# Tuning a minibinder against a mycothiol-dependent maleylpyruvate isomerase metal-binding domain-containing protein from Amycolatopsis

Target: MLAWQQAQSAAMLDALGAGPDAPAWLPFPGYAKTTGSWARRQAHEGAIHRLDADTANGDGTPLFDPAFAADGVDEMLTALLPFRPWTDSAATGSVLVHAADAGRVWMLELREGVPPVVADGTSATFDADVTVAGTADAVYRRIWGRPSDASVIGDVSLLEPLAAP

Starting binder: SREEEIARLRVIALKMVIKLIEEYGPGNPDVKKALRKFYQLTVDPNVTVEELEEFARELQALARKLKRERARQ

Structure prediction before any mutation:
Amino acid sequence: MLAWQQAQSAAMLDALGAGPDAPAWLPFPGYAKTTGSWARRQAHEGAIHRLDADTANGDGTPLFDPAFAADGVDEMLTALLPFRPWTDSAATGSVLVHAADAGRVWMLELREGVPPVVADGTSATFDADVTVAGTADAVYRRIWGRPSDASVIGDVSLLEPLAAP
Amino acid sequence: SREEEIARLRVIALKMVIKLIEEYGPGNPDVKKALRKFYQLTVDPNVTVEELEEFARELQALARKLKRERARQ
């Protein structure tokens, strides 16, 4: 088992040298099967693991630059979350997610029993039922289910269906 | 850098807007108008330090206006 896992990691590292569009397998339906998709998934998996280690030893100082953290929010909201099961969710309403220092905004529409619709927030409509706002680092932590200083304004119950497993 | 200053000012503006929402509610018409402008400035890739500083002054003025209106009720 360990030798097989190490061989798979080495093969992926070799494929990364061929550029971000080279074919690469990953089990996430929201991603194209490319080395770029794999690298993105691994970067955020490693970052959250690093955050968990830092939380055990640290003081909560921001770990992530705004662009990286905002990409982690985007990955969860657009590539991971919509591809989970939603058939048992009764939640309806709008969720605004705002990473202020990164200049990024996302709008989610929760719909009963189906995956949410996710759009970036270039629209002028900001009357969301709940807003999650803060620095990109804080919003990233919150969206990934970790302790965070992000502000939550409105109907916090609408965030329960977004919780990471 | 200019990018770092813009990022800092966006966070300051966010904190000011959150205080207005907490104090006066998201349904207050003046707060709604401030929110629309806040999000326009947030998504503008060409926003300037001067624009964000002016917006912060507008939010301070709005806070003073709303405080006076509450005191008369």

All structures and binding effects here are computed and would need confirming by experiment.

## E22R

Glu22, in the binder's first helix, has no steady target contact. The predicted outcome of E22R is a gain in binding, and this variant becomes the incumbent. Arg22 grazes the target's Ser151 and Val152, so its longer reach or reversed charge may help.

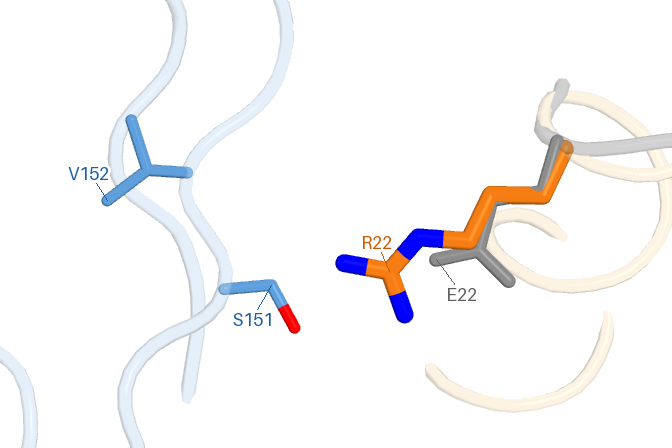
E22R beside target Ser151 and Val152, with the old side chain gray, the new one orange and the target blue. These views use one predicted model apiece and draw its polar contacts as dashes; a bond that most other predictions lack is treated as absent in the text.

## Y39L

Tyr39, in the binder's second helix, rests against target Val105, Ala124 and Phe126. If Y39L is made, the binder is predicted to bind better, so the mutation is kept. Leucine retains those neighbors and adds Thr125. A compact hydrophobic side chain probably fits this loop more comfortably than tyrosine's ring.

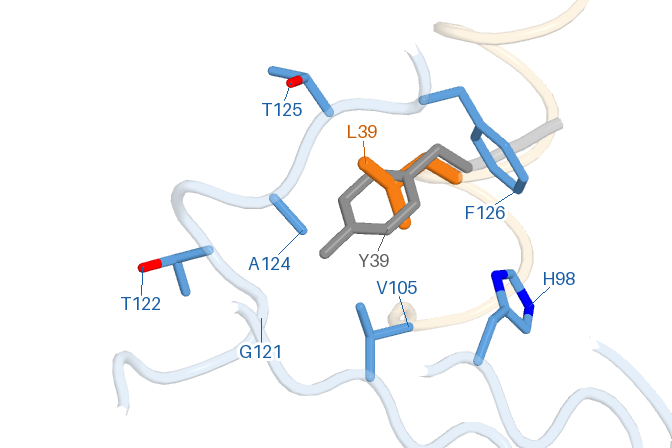
Y39L near target Val105, Ala124, Thr125 and Phe126.

## I21S

The binder's Ile21, in the first helix, touches target Phe126 and Ile153. The binder bearing I21S is expected to stick less well than the incumbent. Serine only brushes Ile153 and is likely too small and polar to bridge these hydrophobic residues.

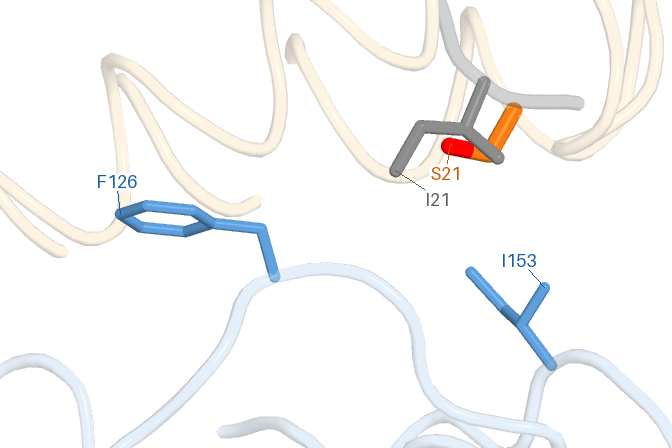
I21S with target Phe126 and Ile153.

## E51Q

Glu51, in the binder's third helix, makes no lasting target contact. The computed outcome of E51Q is no real change in binding, and the incumbent stays. Glutamine makes no contact either, suggesting that this charge matters little.

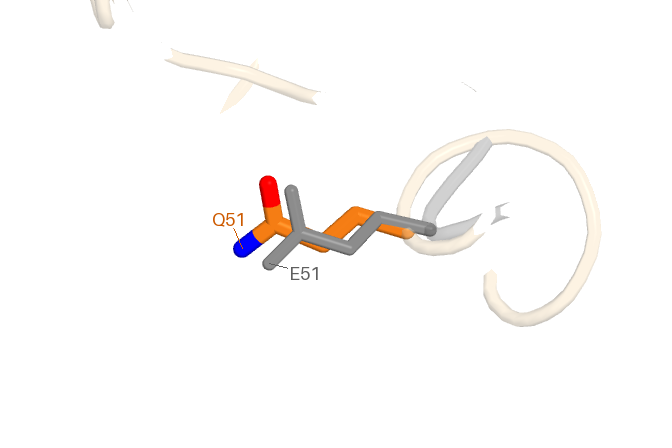
E51Q, with no target residue close enough to draw.

## R10H+L14A+R22S

Along the binder's first helix, Arg10 touches target Ala100, Leu14 covers Ala100, Ala133 and Gly134, and Arg22 skims Ser151, Val152 and Ile153. With R10H+L14A+R22S, the binder is predicted to bind far worse. It cannot be placed reliably on the target. Shortening all three side chains plausibly removes too much contact surface, though their separate effects are unknown.

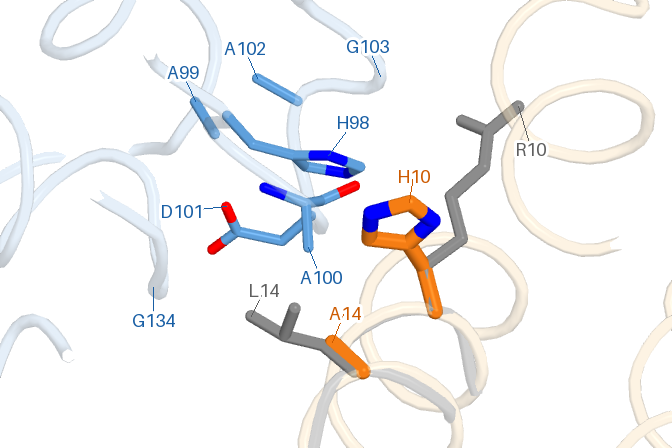
L14A and R10H laid onto the earlier design's pose, near target His98, Ala100, Asp101 and Gly134.

## I18N

The binder's Ile18, in the first helix, lies against target Ser151 and Ile153. The binder bearing I18N sticks far worse than the incumbent in the prediction. Asparagine hydrogen-bonds to Ser151 but leaves Ile153, which binder Pro26 now touches. Binder Leu14 also loses Ala133, and Phe38 loses Phe126. The hydrogen bond appears to be a poor trade for hydrophobic packing.

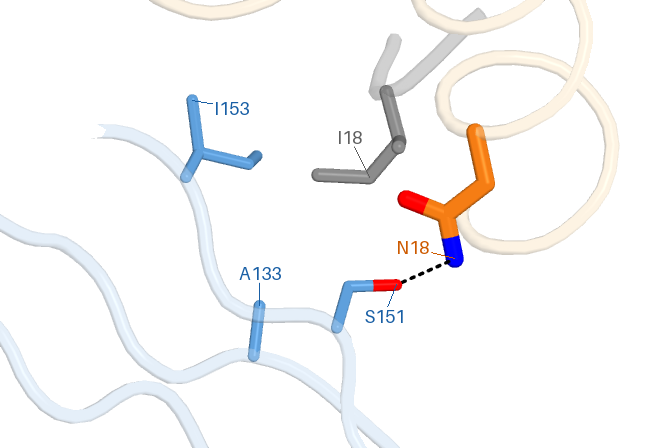
I18N with target Ala133, Ser151 and Ile153.

## T42H

Thr42, in the binder's second helix, sits against target His98 and Gly103. The predicted outcome of T42H is a large loss of binding. Histidine keeps only His98, while binder Arg10 loses Ala100 and Leu39 loses Val105. The ring is probably too bulky for this spot and pushes the surfaces apart.

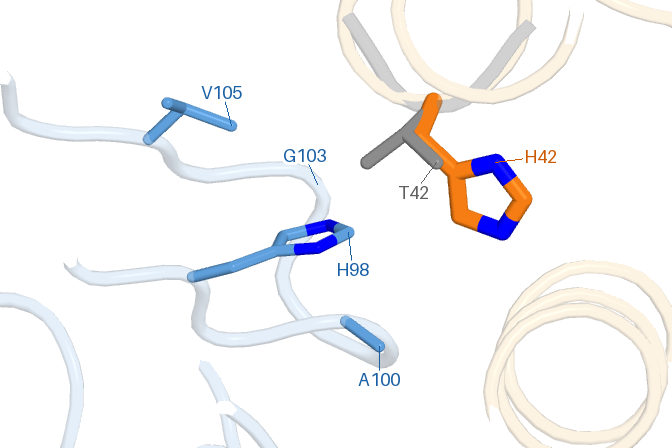
T42H with target His98, Ala100, Gly103 and Val105.

## L39I

The binder's Leu39 contacts target Val105, Ala124, Thr125 and Phe126. If L39I is made, the binder is expected to bind about equally well, and leucine stays. Isoleucine holds only Ala124 and Phe126, but its similar size and hydrophobicity seem sufficient.

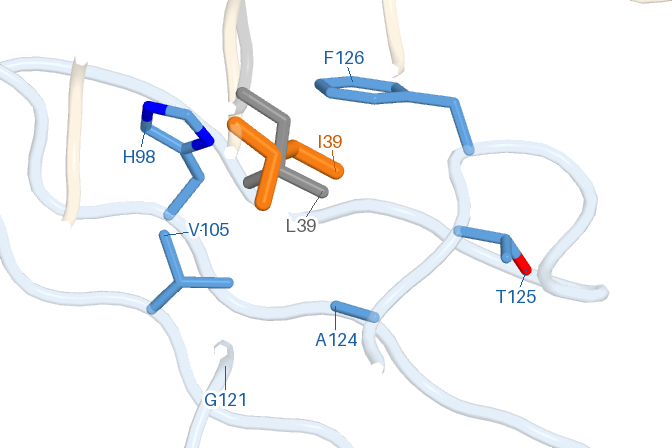
L39I near target Val105, Ala124, Thr125 and Phe126.

## Q60D

Gln60, in the binder's third helix, has no stable target partner. The binder bearing Q60D is predicted to stick about as well as the incumbent, which remains in place. Aspartate finds no partner either, which likely explains the indifference.

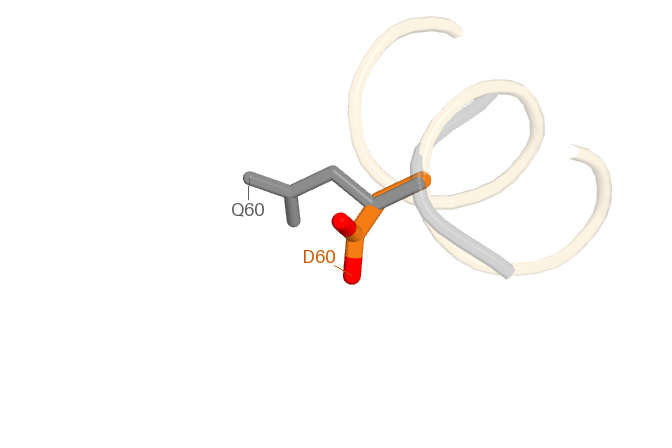
Q60D, with no target residue near enough to show.

## K19P+E51Q+E54Q

The binder's Lys19, in the first helix, and Glu51 and Glu54, in the third, all lack steady target contacts. The computed outcome of K19P+E51Q+E54Q is a gain in binding, and all three mutations join the incumbent.

None of the new residues engages the target, although binder Pro26 gains Asp127 and Leu39 loses Val105. Proline can bend a helix and might reposition the following loop, but the contacts do not clearly explain the gain. E51Q alone made little difference, and the other two are not isolated.

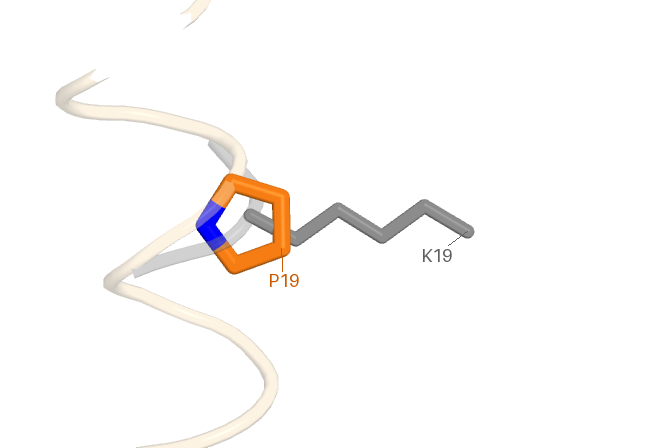
K19P, with no target residue close enough to draw.

## R22A+L39W+T42W

The binder's Arg22 lightly touches the strand from target Ser151 to Ile153, and Leu39 meets the loop from Ala124 to Phe126. Thr42 lies against His98 and Gly103 and now hydrogen-bonds to His98. If R22A+L39W+T42W is made, predicted binding is far worse. No dependable binding arrangement emerges. The tryptophans may crowd positions where smaller residues have fared better, but losing arginine could also contribute.

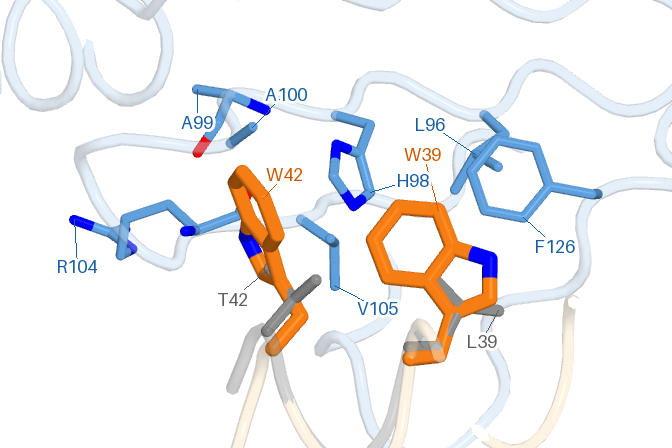
T42W and L39W laid onto the earlier design's pose, near target His98, Val105 and Phe126.

## V11I+L14I+F38L

The binder's Val11 touches target Asp101 and Thr135, and Leu14 covers Ala100, Ala133 and Gly134. Phe38, in the second helix, meets His98 and Phe126. The binder bearing V11I+L14I+F38L is expected to stick far worse than the incumbent.

Ile11 keeps valine's partners, Ile14 trades Gly134 for His98, and Leu38 loses Phe126. Elsewhere in the binder, Ile21, Pro26 and Leu39 each lose contact with part of the target's Phe126 loop, though Leu39 regains Val105. All three mutations preserve hydrophobicity, so shape is the likely problem.

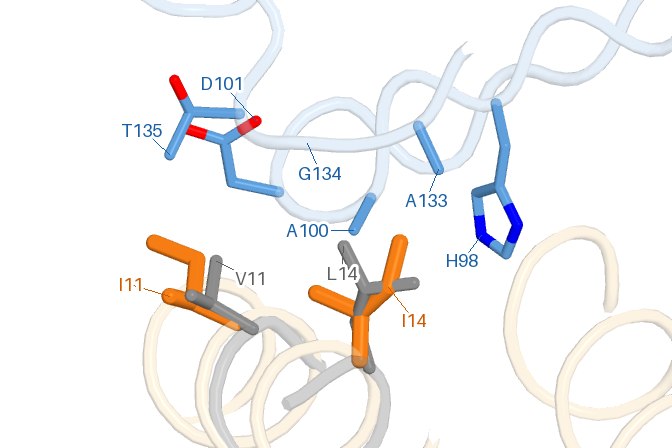
L14I and V11I near target His98, Ala100, Asp101, Gly134 and Thr135.

## F38L

The binder's Phe38 lies against target His98 and Phe126. The predicted outcome of F38L alone is no real change in binding, so phenylalanine stays. Leucine keeps His98. Binder residues 21, 35 and 38 lose Phe126 and Pro26 loses Asp127, perhaps offset by Leu39 and Thr42 gaining Val105. The previous variant's loss therefore probably involves V11I, L14I or both.

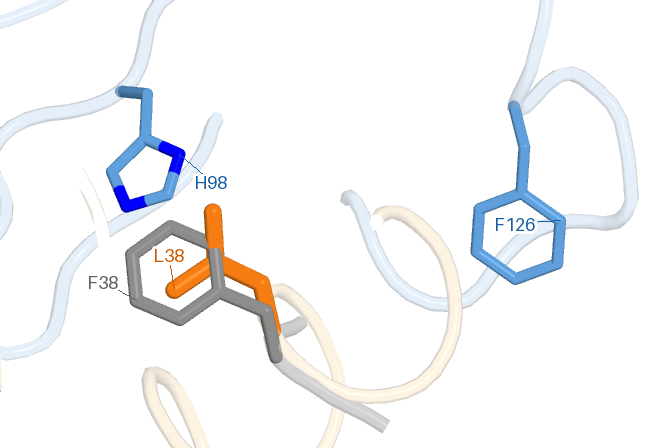
F38L with target His98 and Phe126.

## L39K

The binder's Leu39 nestles against target Ala124, Thr125 and Phe126. If L39K is made, the binder is predicted to bind far worse. Lysine retains only Phe126, and binder Pro26 loses Asp127. Since isoleucine is tolerated here, the likely cost is placing a charge against a largely nonpolar patch.

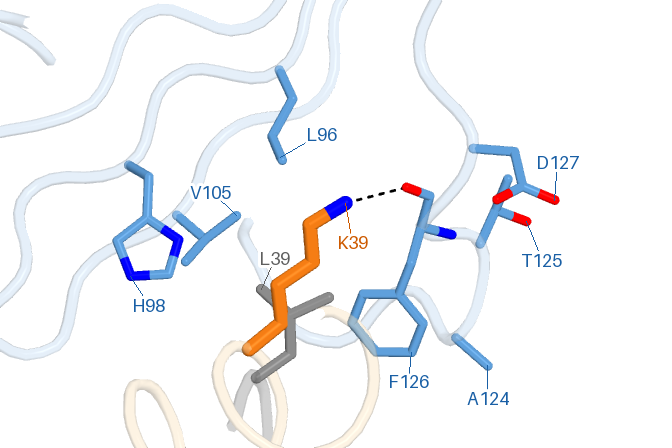
L39K near target Val105, Ala124, Thr125, Phe126 and Asp127.

## R2E+P26K+N28D

The binder's Pro26, in the loop after the first helix, touches target Asp127. Neither Asn28 in that loop nor Arg2 in the helix has a steady contact. The binder bearing R2E+P26K+N28D is expected to stick about as well as the incumbent, and is not carried forward.

Lys26 leans on Phe126 and hydrogen-bonds to the backbone of target Phe126 and Ala128, while Glu2 and Asp28 remain unengaged. Such bonds may merely replace bonds to water, or the other mutations may mask a benefit.

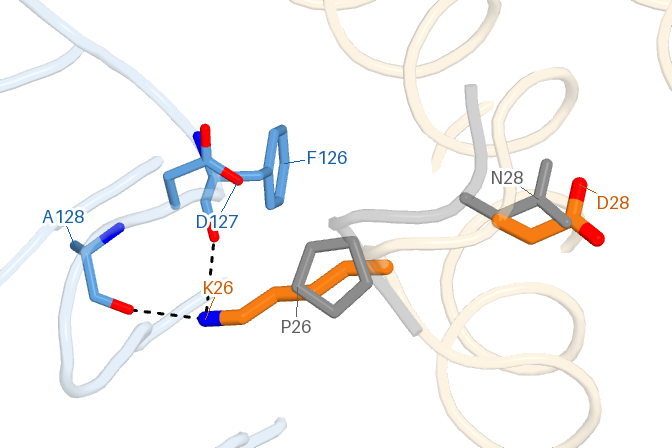
P26K and N28D near target Phe126, Asp127 and Ala128.

## R10Y

The binder's Arg10 rests on Ala100, in a helical part of the target. The computed outcome of R10Y is a large loss of binding. Tyrosine still touches Ala100, but binder Val11 loses Thr135. The rigid ring may shift the helix, or arginine's charge may matter near target Asp101, although no salt bridge is seen.

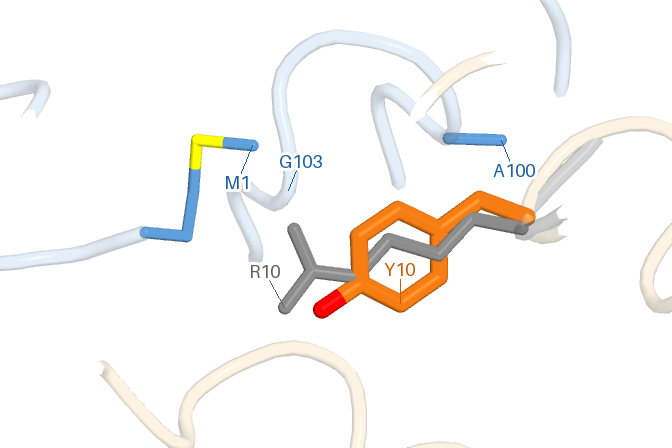
R10Y with target Met1, Ala100 and Gly103.

## R22E

The binder's Arg22 grazes target Ser151, Val152 and Ile153. If R22E restores the starting residue, the binder is predicted to bind worse. Glutamate makes no steady contact, and binder Pro26 loses Asp127. This mirrors the first variant and suggests that even arginine's light touch, or its charge, is useful.

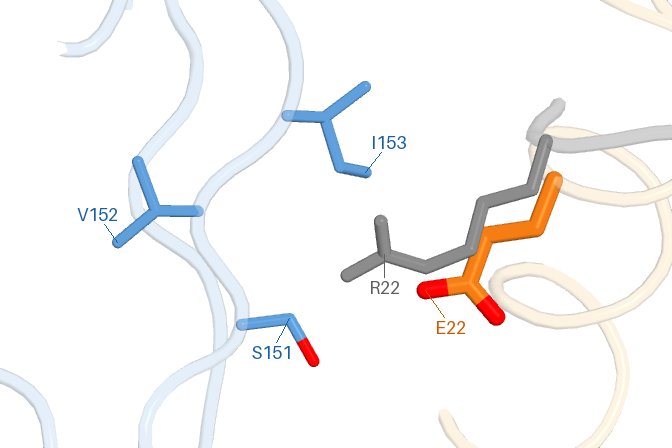
R22E beside target Ser151, Val152 and Ile153.

## L14V

The binder's Leu14 spans target Ala100, Ala133 and Gly134. The binder bearing L14V is expected to stick far worse than the incumbent. Valine no longer reaches Ala133, although binder Leu39 regains Val105. These small target residues seem to need leucine's length and shape, consistent with the losses in the combinations containing Ala14 or Ile14.

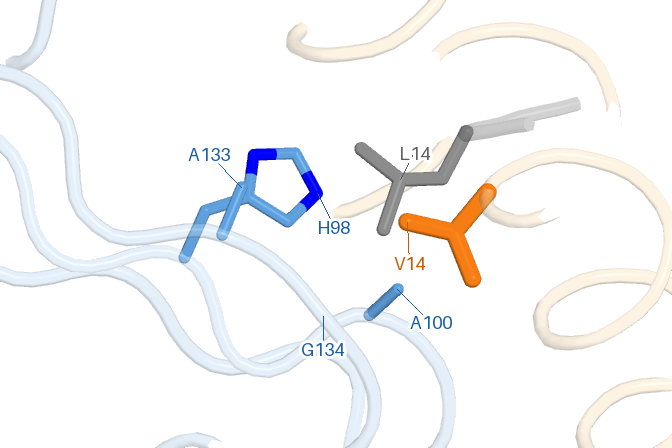
L14V with target His98, Ala100, Ala133 and Gly134.

## The final design

The best design carries K19P+E22R+Y39L+E51Q+E54Q. It is predicted to bind far better than the starting binder, with a confidently modelled interface.

Final binder: SREEEIARLRVIALKMVIPLIREYGPGNPDVKKALRKFLQLTVDPNVTVEQLEQFARELQALARKLKRERARQ

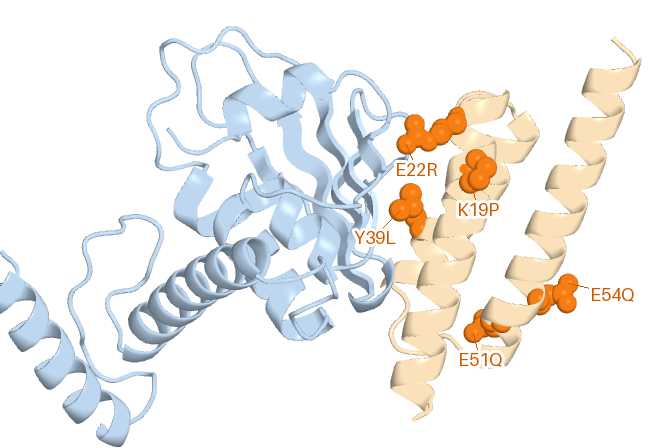
The final complex, with the target pale blue, the binder pale orange and the side chains that differ from the start as orange spheres.

## What this target wants

The predictions favor closely fitted hydrophobic side chains on the binder's first two helices. The first needs Leu14 over target Ala100, Ala133 and Gly134, with Ile18 and Ile21 against Ile153. Arginine is preferred to tyrosine at binder position 10 and to glutamate at 22.

On the second helix, they favor leucine or isoleucine at 39 against the target's Phe126 loop, and a small threonine at 42 beside His98 and Gly103. Position 38 accepts phenylalanine or leucine. Binder Ala7, Val11, Pro26, Leu35 and Val43 complete the interface, though none is tested alone. K19P+E51Q+E54Q is favored as a set, for uncertain reasons.

The predictions argue against shortening Leu14, putting polar residues at 18 or 21, placing lysine at 39 and crowding 42 with a ring. New hydrogen bonds do not guarantee better predicted binding, especially when they cost hydrophobic packing.